Side-chain requirements of a nanobody modelled against RlpA

A protein surface that mixes hydroxyl groups, aromatic rings and charges of both signs poses an awkward chemical problem. A binder must cover its nonpolar patches without stranding the polar groups that it takes away from water. The site examined here, on the bacterial endolytic peptidoglycan transglycosylase RlpA, was of this kind, with a run of threonines and a serine lying near tyrosines, aspartates and arginines. All structures and outcomes came from computational prediction, and none was tested by experiment.

Target sequence: MRKRNRWLLKTILSISLMSFYSFSLAKADRPDVAQLRKAGVASYYNDKYHGRTTTSGEVYDKNSLTAAHNSLPLGTRLRVTNLKNNRSVIVKVNDRMHRSNKRLIDLSKKAAKELGFIKAGLTKVKIEILKNT

Starting nanobody: QVQLVESGGGSVQPGGSLRLSCVVSGYTYGIHVMGWFRQVPGKGLEWVSGINVRDGSTYYADSVKGRFTISQDNAKNTVYLQMNSLKPEDTAMYYCAAVQGISMKSGLKRYWGKGTQVTVSS

The two are predicted to dock like this:
């Protein structure tokens, strides 16, 4: 996803204030998307969800490479790496999880199969946000 | 309960532009995402674009990225799809959709408009 930076002139009269706001420049680009939690526990969807509507309005297909994440924008593409075996896949975020869920990410069945953790059910992963393509 | 009304479809030549509108009314509590789907006769529905109406983020199918822009005007309860550089393969019935609820596992309900036809031909 390409972000449009609306350059904001931080003309608050104080130089120190401008410094602070310059550090946070492109606010919409900075805080919510890229940086918070990059590692955590992954699970994958039960087969019963195949064919149901995801948060983005798409249909969940267990044979596609997709994910649920609670803070990244829908449509974000991620590289997910299984930290136990170093396998990776690229997935698209198209769903959310329950807000009480402490897992980093829920994956489609295909993603979990390619990452090699179907039998384990859970694994520790890291995620990397991919640039627009 | 939730009503979606599309407008703005029509016929254009390849390379042309159209802007679709979708006006939302009724009980809209809990709608976080709106978007567009399209259907070519004899084929399944294809997701085109979506917008998170709460934070303004937008996302697109690869086939339309860079040509289509989804946007919203909350004061008019309207979502727009600006379609530029139209191609014959964009010919379809276009449906506005709204998604009520938070996540698939928590239960979601999807609402549809009646559709508006877009035809791209020379």
């Amino acid at each position: 996803m390409r972000k449009r930076n609306r350059w904001l002139l931080k003309t608050i009269l104080s130089i120190s204030l401008m410094s602070f706001y310059s550090f946070s420049l492109a606010k919409a680009d900075r805080p919510d998307v890229a940086q918070l939690r990059k590692a955590g526990v992954a699970s994958y969807y039960n087969d019963k969800y195949h064919g149901r509507t995801t948060t983005s309005g798409e249909v969940y297909d267990k044979n596609s490479l997709t994910a649920a994440h609670n803070s990244l924008p829908l449509g974000t593409r991620l590289r997910v790496t299984n930290l136990k075996n170093n396998r990776s896949v690229i997935v698209k975020v198209n769903d959310r999880m329950h807000r009480s869920n402490k897992r980093l990410i829920d994956l489609s069945k295909k993603a979990a199969k390619e990452l090699g953790f179907i039998k384990a059910g859970l694994t520790k992963v890291k995620i990397e946000i991919l640039k627009n393509t | 309960q939730v009503q979606l009304v599309e407008s703005g479809g029509g016929s254009v030549q390849p390379g042309g532009s159209l802007r679709l509108s979708c006006v939302v009314s009724g009980y809209t509590y809990g709608i976080h995402v709106m978007g567009w789907f399209r259907q070519v006769p004899g084929k399944g529905l294809e997701w085109v674009s979506g917008i998170n109406v709460r934070d303004g983020s937008t996302y697109y199918a690869d086939s339309v990225k860079g040509r289509f822009t989804i946007s919203q005007d909350n004061a008019k309860n309207t979502v727009y799809l600006q379609m530029n550089s139209l191609k014959p393969e964009d010919t379809a019935m276009y449906y506005c959709a709204a998604v009520q609820g938070i996540s698939m596992k928590s239960g979601l309900k999807r609402y549809w408009g009646k559709g508006t036809q877009v035809t791209v031909s020379s």

Residues were numbered sequentially along each chain, without an antibody numbering scheme. The nanobody initially met the target mainly through its third binding loop, CDR3, with support from CDR1, CDR2 and framework Trp47. Each design carried two binder replacements and was compared with the parent sequence, meaning the best obtained up to that point.

The first design, K105E with L108V in CDR3, was predicted to bind far worse. Binder Lys105 had lain against target Tyr45 and Tyr49 and formed a salt bridge with Asp106, despite the nearby positive charge of Arg103. Binder Leu108 had covered target Thr53 and Thr54. No reliable complex emerged, plausibly because glutamate turned the attraction to Asp106 into repulsion.

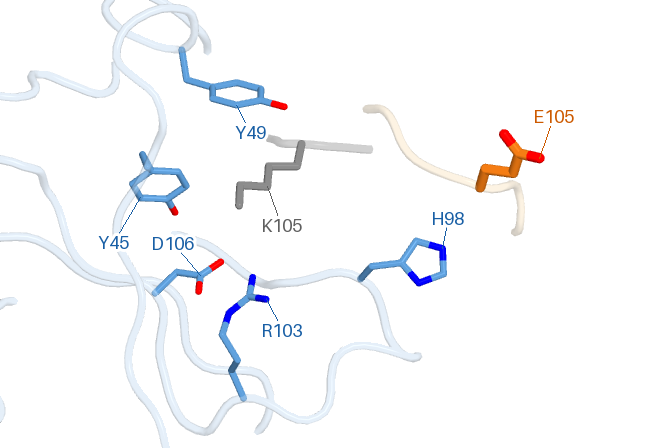
K105E overlaid on the parent pose near target Tyr45, Tyr49 and Asp106, with the old side chain gray, the new one orange and target residues blue. Throughout, dashed lines are the polar contacts of just the one model drawn; the text follows the consensus of the predictions, so the two can differ.

T58D in CDR2 with M104K in CDR3 ranked far worse. Binder Thr58 had no persistent contact, whereas Met104 nestled among target Tyr45, Tyr49, Arg52, Thr53, Thr54 and Tyr60, its backbone hydrogen-bonded to Asp95. Burying a lysine charge there would probably be costly, which may explain why the design could not be placed with confidence.

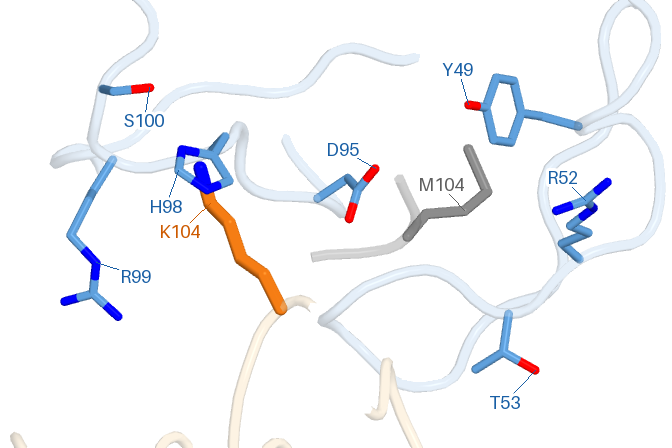
M104K overlaid near target Tyr49, Arg52 and Asp95.

Y59N in CDR2 with S103G in CDR3 also gave far worse predicted binding. The ring of binder Tyr59 had rested on target Ser56 and Leu74, and binder Ser103 on target Arg96 and Met97. Both replacements removed contact surface, and glycine may also have loosened the loop. The binding mode became uncertain.

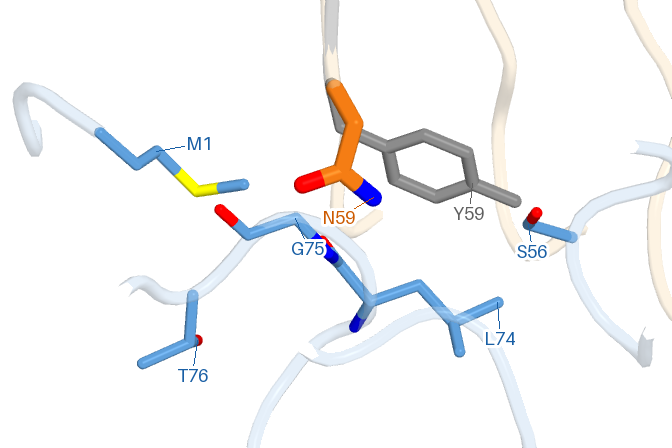
Y59N overlaid near target Ser56 and Leu74.

With V99T and L108E in CDR3, the design ranked far below the parent sequence. Binder Val99 had only grazed target Thr54 to Gly57, and threonine kept roughly its shape. The likelier cause of the unresolved pose was glutamate, which put a charge where leucine had covered target Thr53 and Thr54.

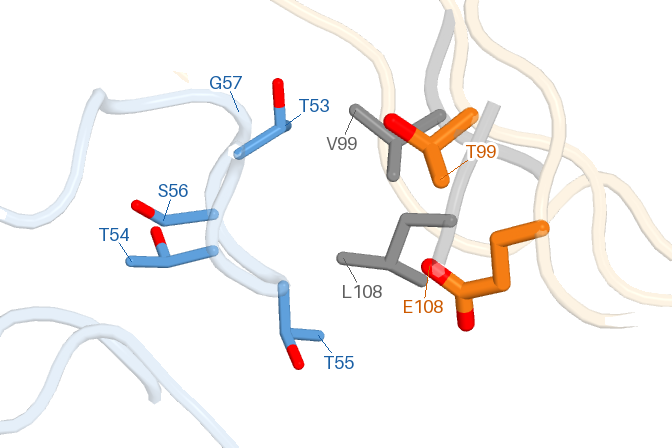
L108E and V99T overlaid near target Thr53 to Gly57.

V33T in CDR1 with L108V was predicted to bind better and became the parent sequence. Binder Val33 had leaned on target Ser56, while the new threonine lightly touched Thr55. The shorter binder Val108 kept target Thr53 but gave up Thr54. A hydroxyl at position 33 may have suited its polar surroundings, although the contacts did not explain the gain. That valine was accepted at 108 pointed to K105E as the main liability of the first design.

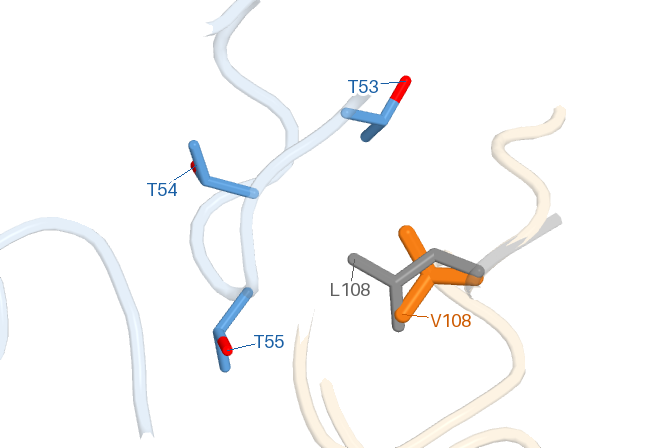
L108V beside target Thr53, Thr54 and Thr55.

The CDR3 pair I102L and M104Y ranked far worse. Binder Ile102 had bonded to target Thr55 through its backbone, which leucine could in principle also do. The rigid tyrosine ring, however, may not have fitted where flexible methionine had settled among the target's tyrosines. No dependable pose was found.

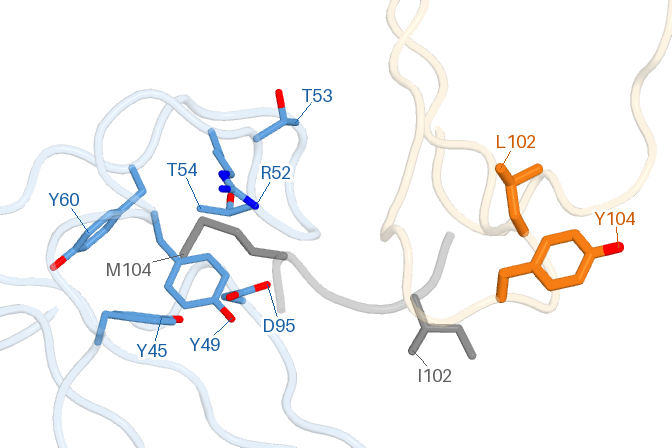
M104Y and I102L overlaid near target Tyr45, Tyr49 and Tyr60.

Predicted binding was far worse after V108Q and R110D, both in CDR3. Binder Val108 and Arg110 had each lain against target Thr53, and the arginine also touched Gly57 and hydrogen-bonded to its backbone. Aspartate is short, cannot donate such a bond and would bring negative charge near target Glu58, while glutamine made position 108 polar. Either could have left the complex poorly defined.

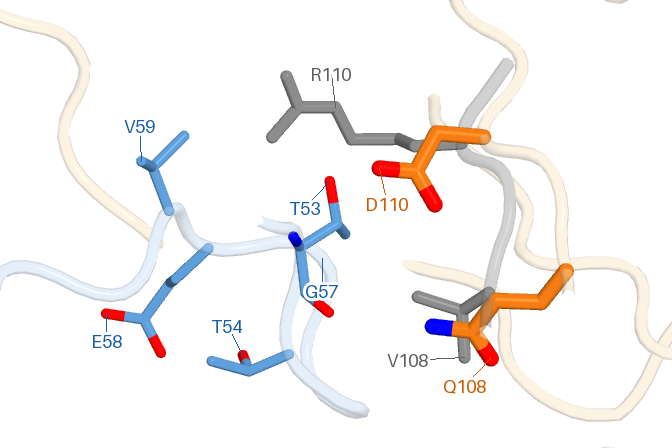
R110D and V108Q overlaid near target Thr53, Gly57 and Glu58.

Y59W with S103L ranked far worse. In this parent sequence, binder Tyr59 rested on target Pro73 and Leu74, and binder Ser103 still met target Arg96 and Met97. Both side chains grew, so crowding was a possible cause, but there was no trustworthy pose in which to check it.

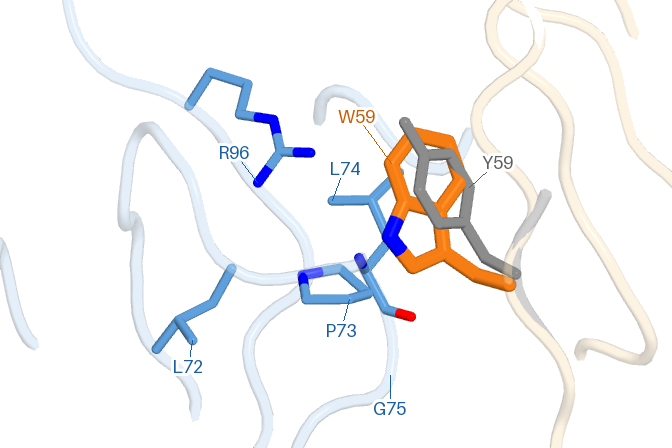
Y59W overlaid near target Pro73 and Leu74.

H32R in CDR1 with N52S in CDR2 ranked better, and both were carried into a new parent sequence. Neither original residue had held a consistent contact. Binder Ser52 now brushed target Leu74, while binder Arg32 came near target Arg99, an approach of like charges that would not itself be expected to help. The nanobody also shifted. Its Thr33 settled against target Thr55 and its Tyr59 gained a hydrogen bond to the backbone of target Ser56, while its framework Phe37 left target Gly57. The benefit may have come from this reseating and could not be assigned to either replacement alone.

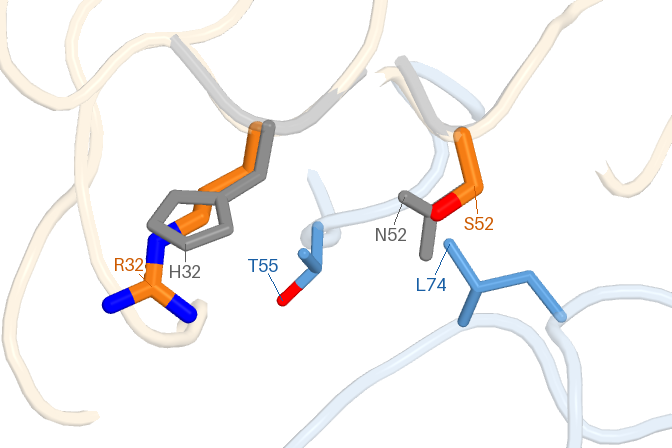
H32R and N52S near target Thr55 and Leu74, with the old binder overlaid on the new pose.

M104L with R110H was predicted to bind far worse and gave no convincing complex. Leucine is hydrophobic like methionine, but branched and shorter, so shape may have mattered among the target's tyrosines. Histidine probably lacked the reach with which binder Arg110 had hydrogen-bonded to target Thr53 and the Gly57 backbone.

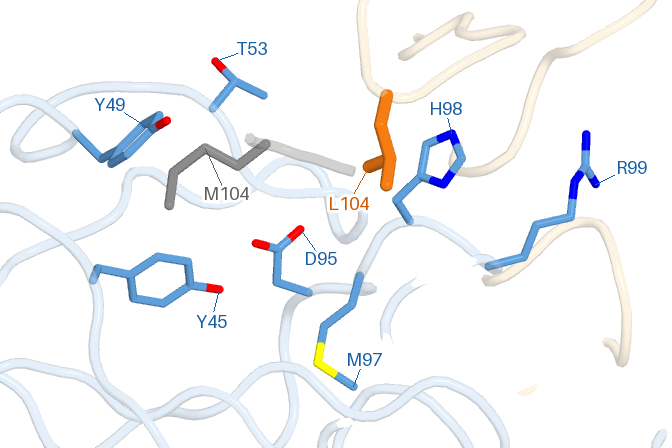
M104L overlaid near target Tyr45, Tyr49 and Thr53.

A far worse ranking followed T28N in CDR1 with K105L. Binder Thr28 had hydrogen-bonded to the backbone of target Ser19, a contact that asparagine might not reproduce. Leucine at 105 could conceivably have covered target Tyr45 and Tyr49, but could not pair with Asp106. The placement was unreliable, consistent with a need for positive charge there.

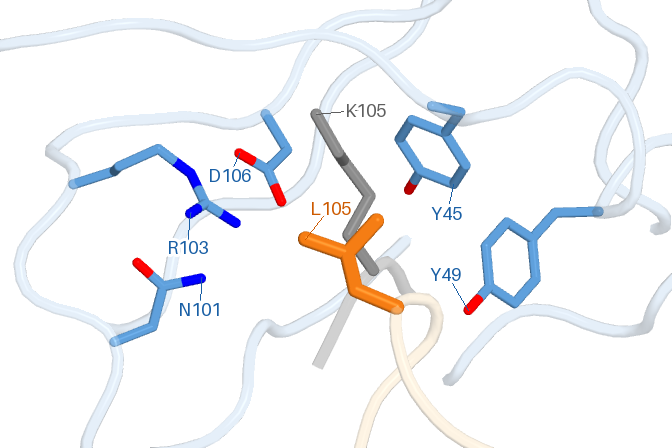
K105L beside target Tyr45, Tyr49 and Asp106.

Y27L in CDR1 with M104N ranked far worse, without a credible pose. Binder Tyr27 had no lasting contact with the target. Suspicion fell more on asparagine, whose short polar side chain seemed a poor substitute for methionine against target Tyr45, Tyr49 and Tyr60.

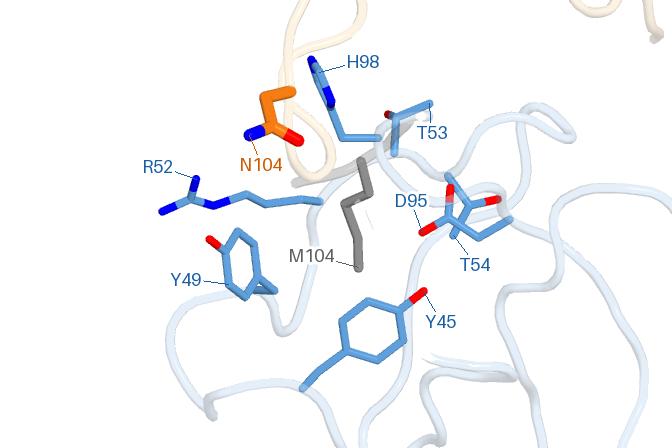
M104N overlaid near target Tyr45, Tyr49 and Thr54.

Combining Y27F with R110Y likewise made predicted binding far worse. The former removed only a hydroxyl from a residue without a regular target partner. The latter exchanged arginine's flexible chain and multiple hydrogen-bond donors for a stiff ring beside target Thr53 and Gly57, and more plausibly accounted for the uncertain pose.

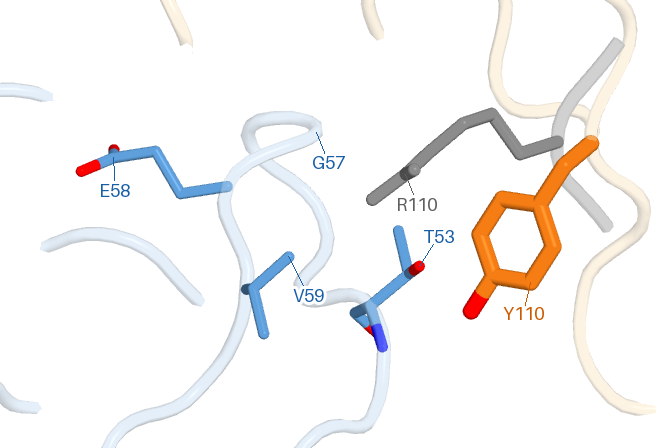
R110Y overlaid near target Thr53 and Gly57.

The design carrying R32L and S103I ranked far worse. Leucine removed the like charge near target Arg99, but any relief was not enough to preserve a well-defined complex. Isoleucine may have been too bulky against target Arg96 and Met97. Since designs with glycine and leucine at 103 had also fared poorly, serine's particular size and polarity may have mattered.

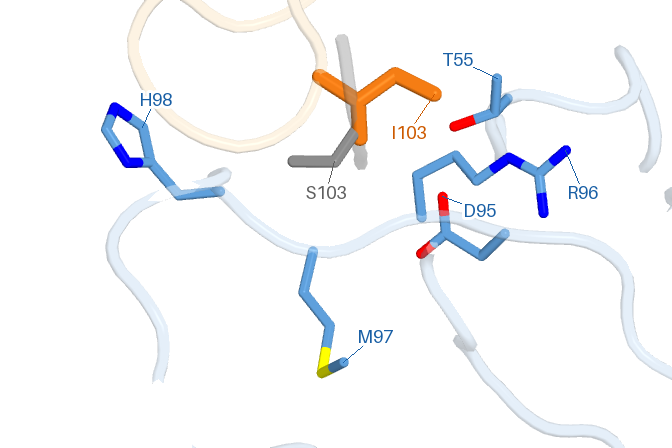
S103I overlaid near target Arg96 and Met97.

G26H in CDR1 with S52T ranked about the same, and the parent sequence was retained. Binder His26 lost glycine's faint contact with target Met18, while binder Thr52 skimmed target Leu74 as serine had. The pose moved and binder Val99 no longer rested on target Thr55, suggesting some tolerance in these contacts.

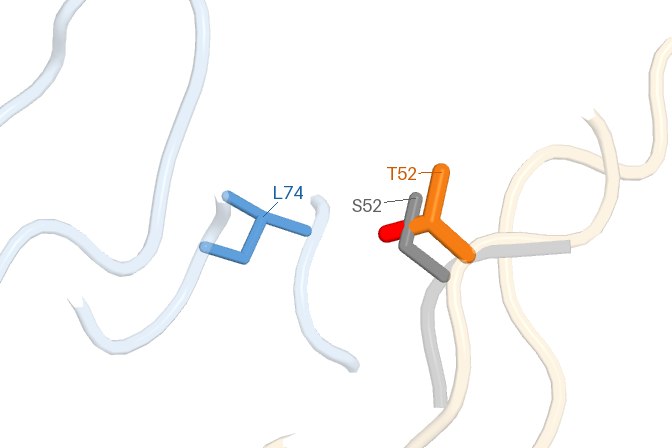
S52T beside target Leu74.

The best design overall thus carried H32R, V33T, N52S and L108V. It ranked far better than the starting nanobody, and its interface was predicted with confidence.

Final sequence: QVQLVESGGGSVQPGGSLRLSCVVSGYTYGIRTMGWFRQVPGKGLEWVSGISVRDGSTYYADSVKGRFTISQDNAKNTVYLQMNSLKPEDTAMYYCAAVQGISMKSGVKRYWGKGTQVTVSS

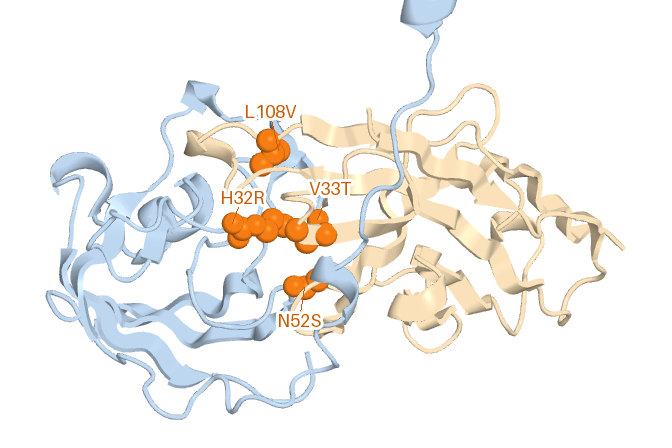
The final complex, with the target pale blue, the binder pale orange and side chains that differ from the start shown as orange spheres.

Because replacements came in pairs, preferences at single positions remained inferences. The predictions favored an intact CDR3 core: flexible, unbranched Met104 among the target's tyrosines, positive Lys105 facing target Asp106, small polar Ser103 against target Arg96 and Met97, and long Arg110 donating hydrogen bonds to target Thr53 and Gly57. The backbones of binder Ile102 and Met104 added bonds to target Thr55 and Asp95. Around this core, the favored binder residues were a compact nonpolar Val108 on target Thr53, Thr33 bonded to the backbone of target Thr55, and Tyr59 spanning target Ser56 and Leu74. Arginine at 32 came with a gain when paired with serine at 52, where threonine also appeared acceptable. The predictions argued against exchanging Met104 for charged, polar, branched or aromatic residues, removing the positive charge at 105, shortening or stiffening 110, making 108 polar, or changing the size of 59 and 103.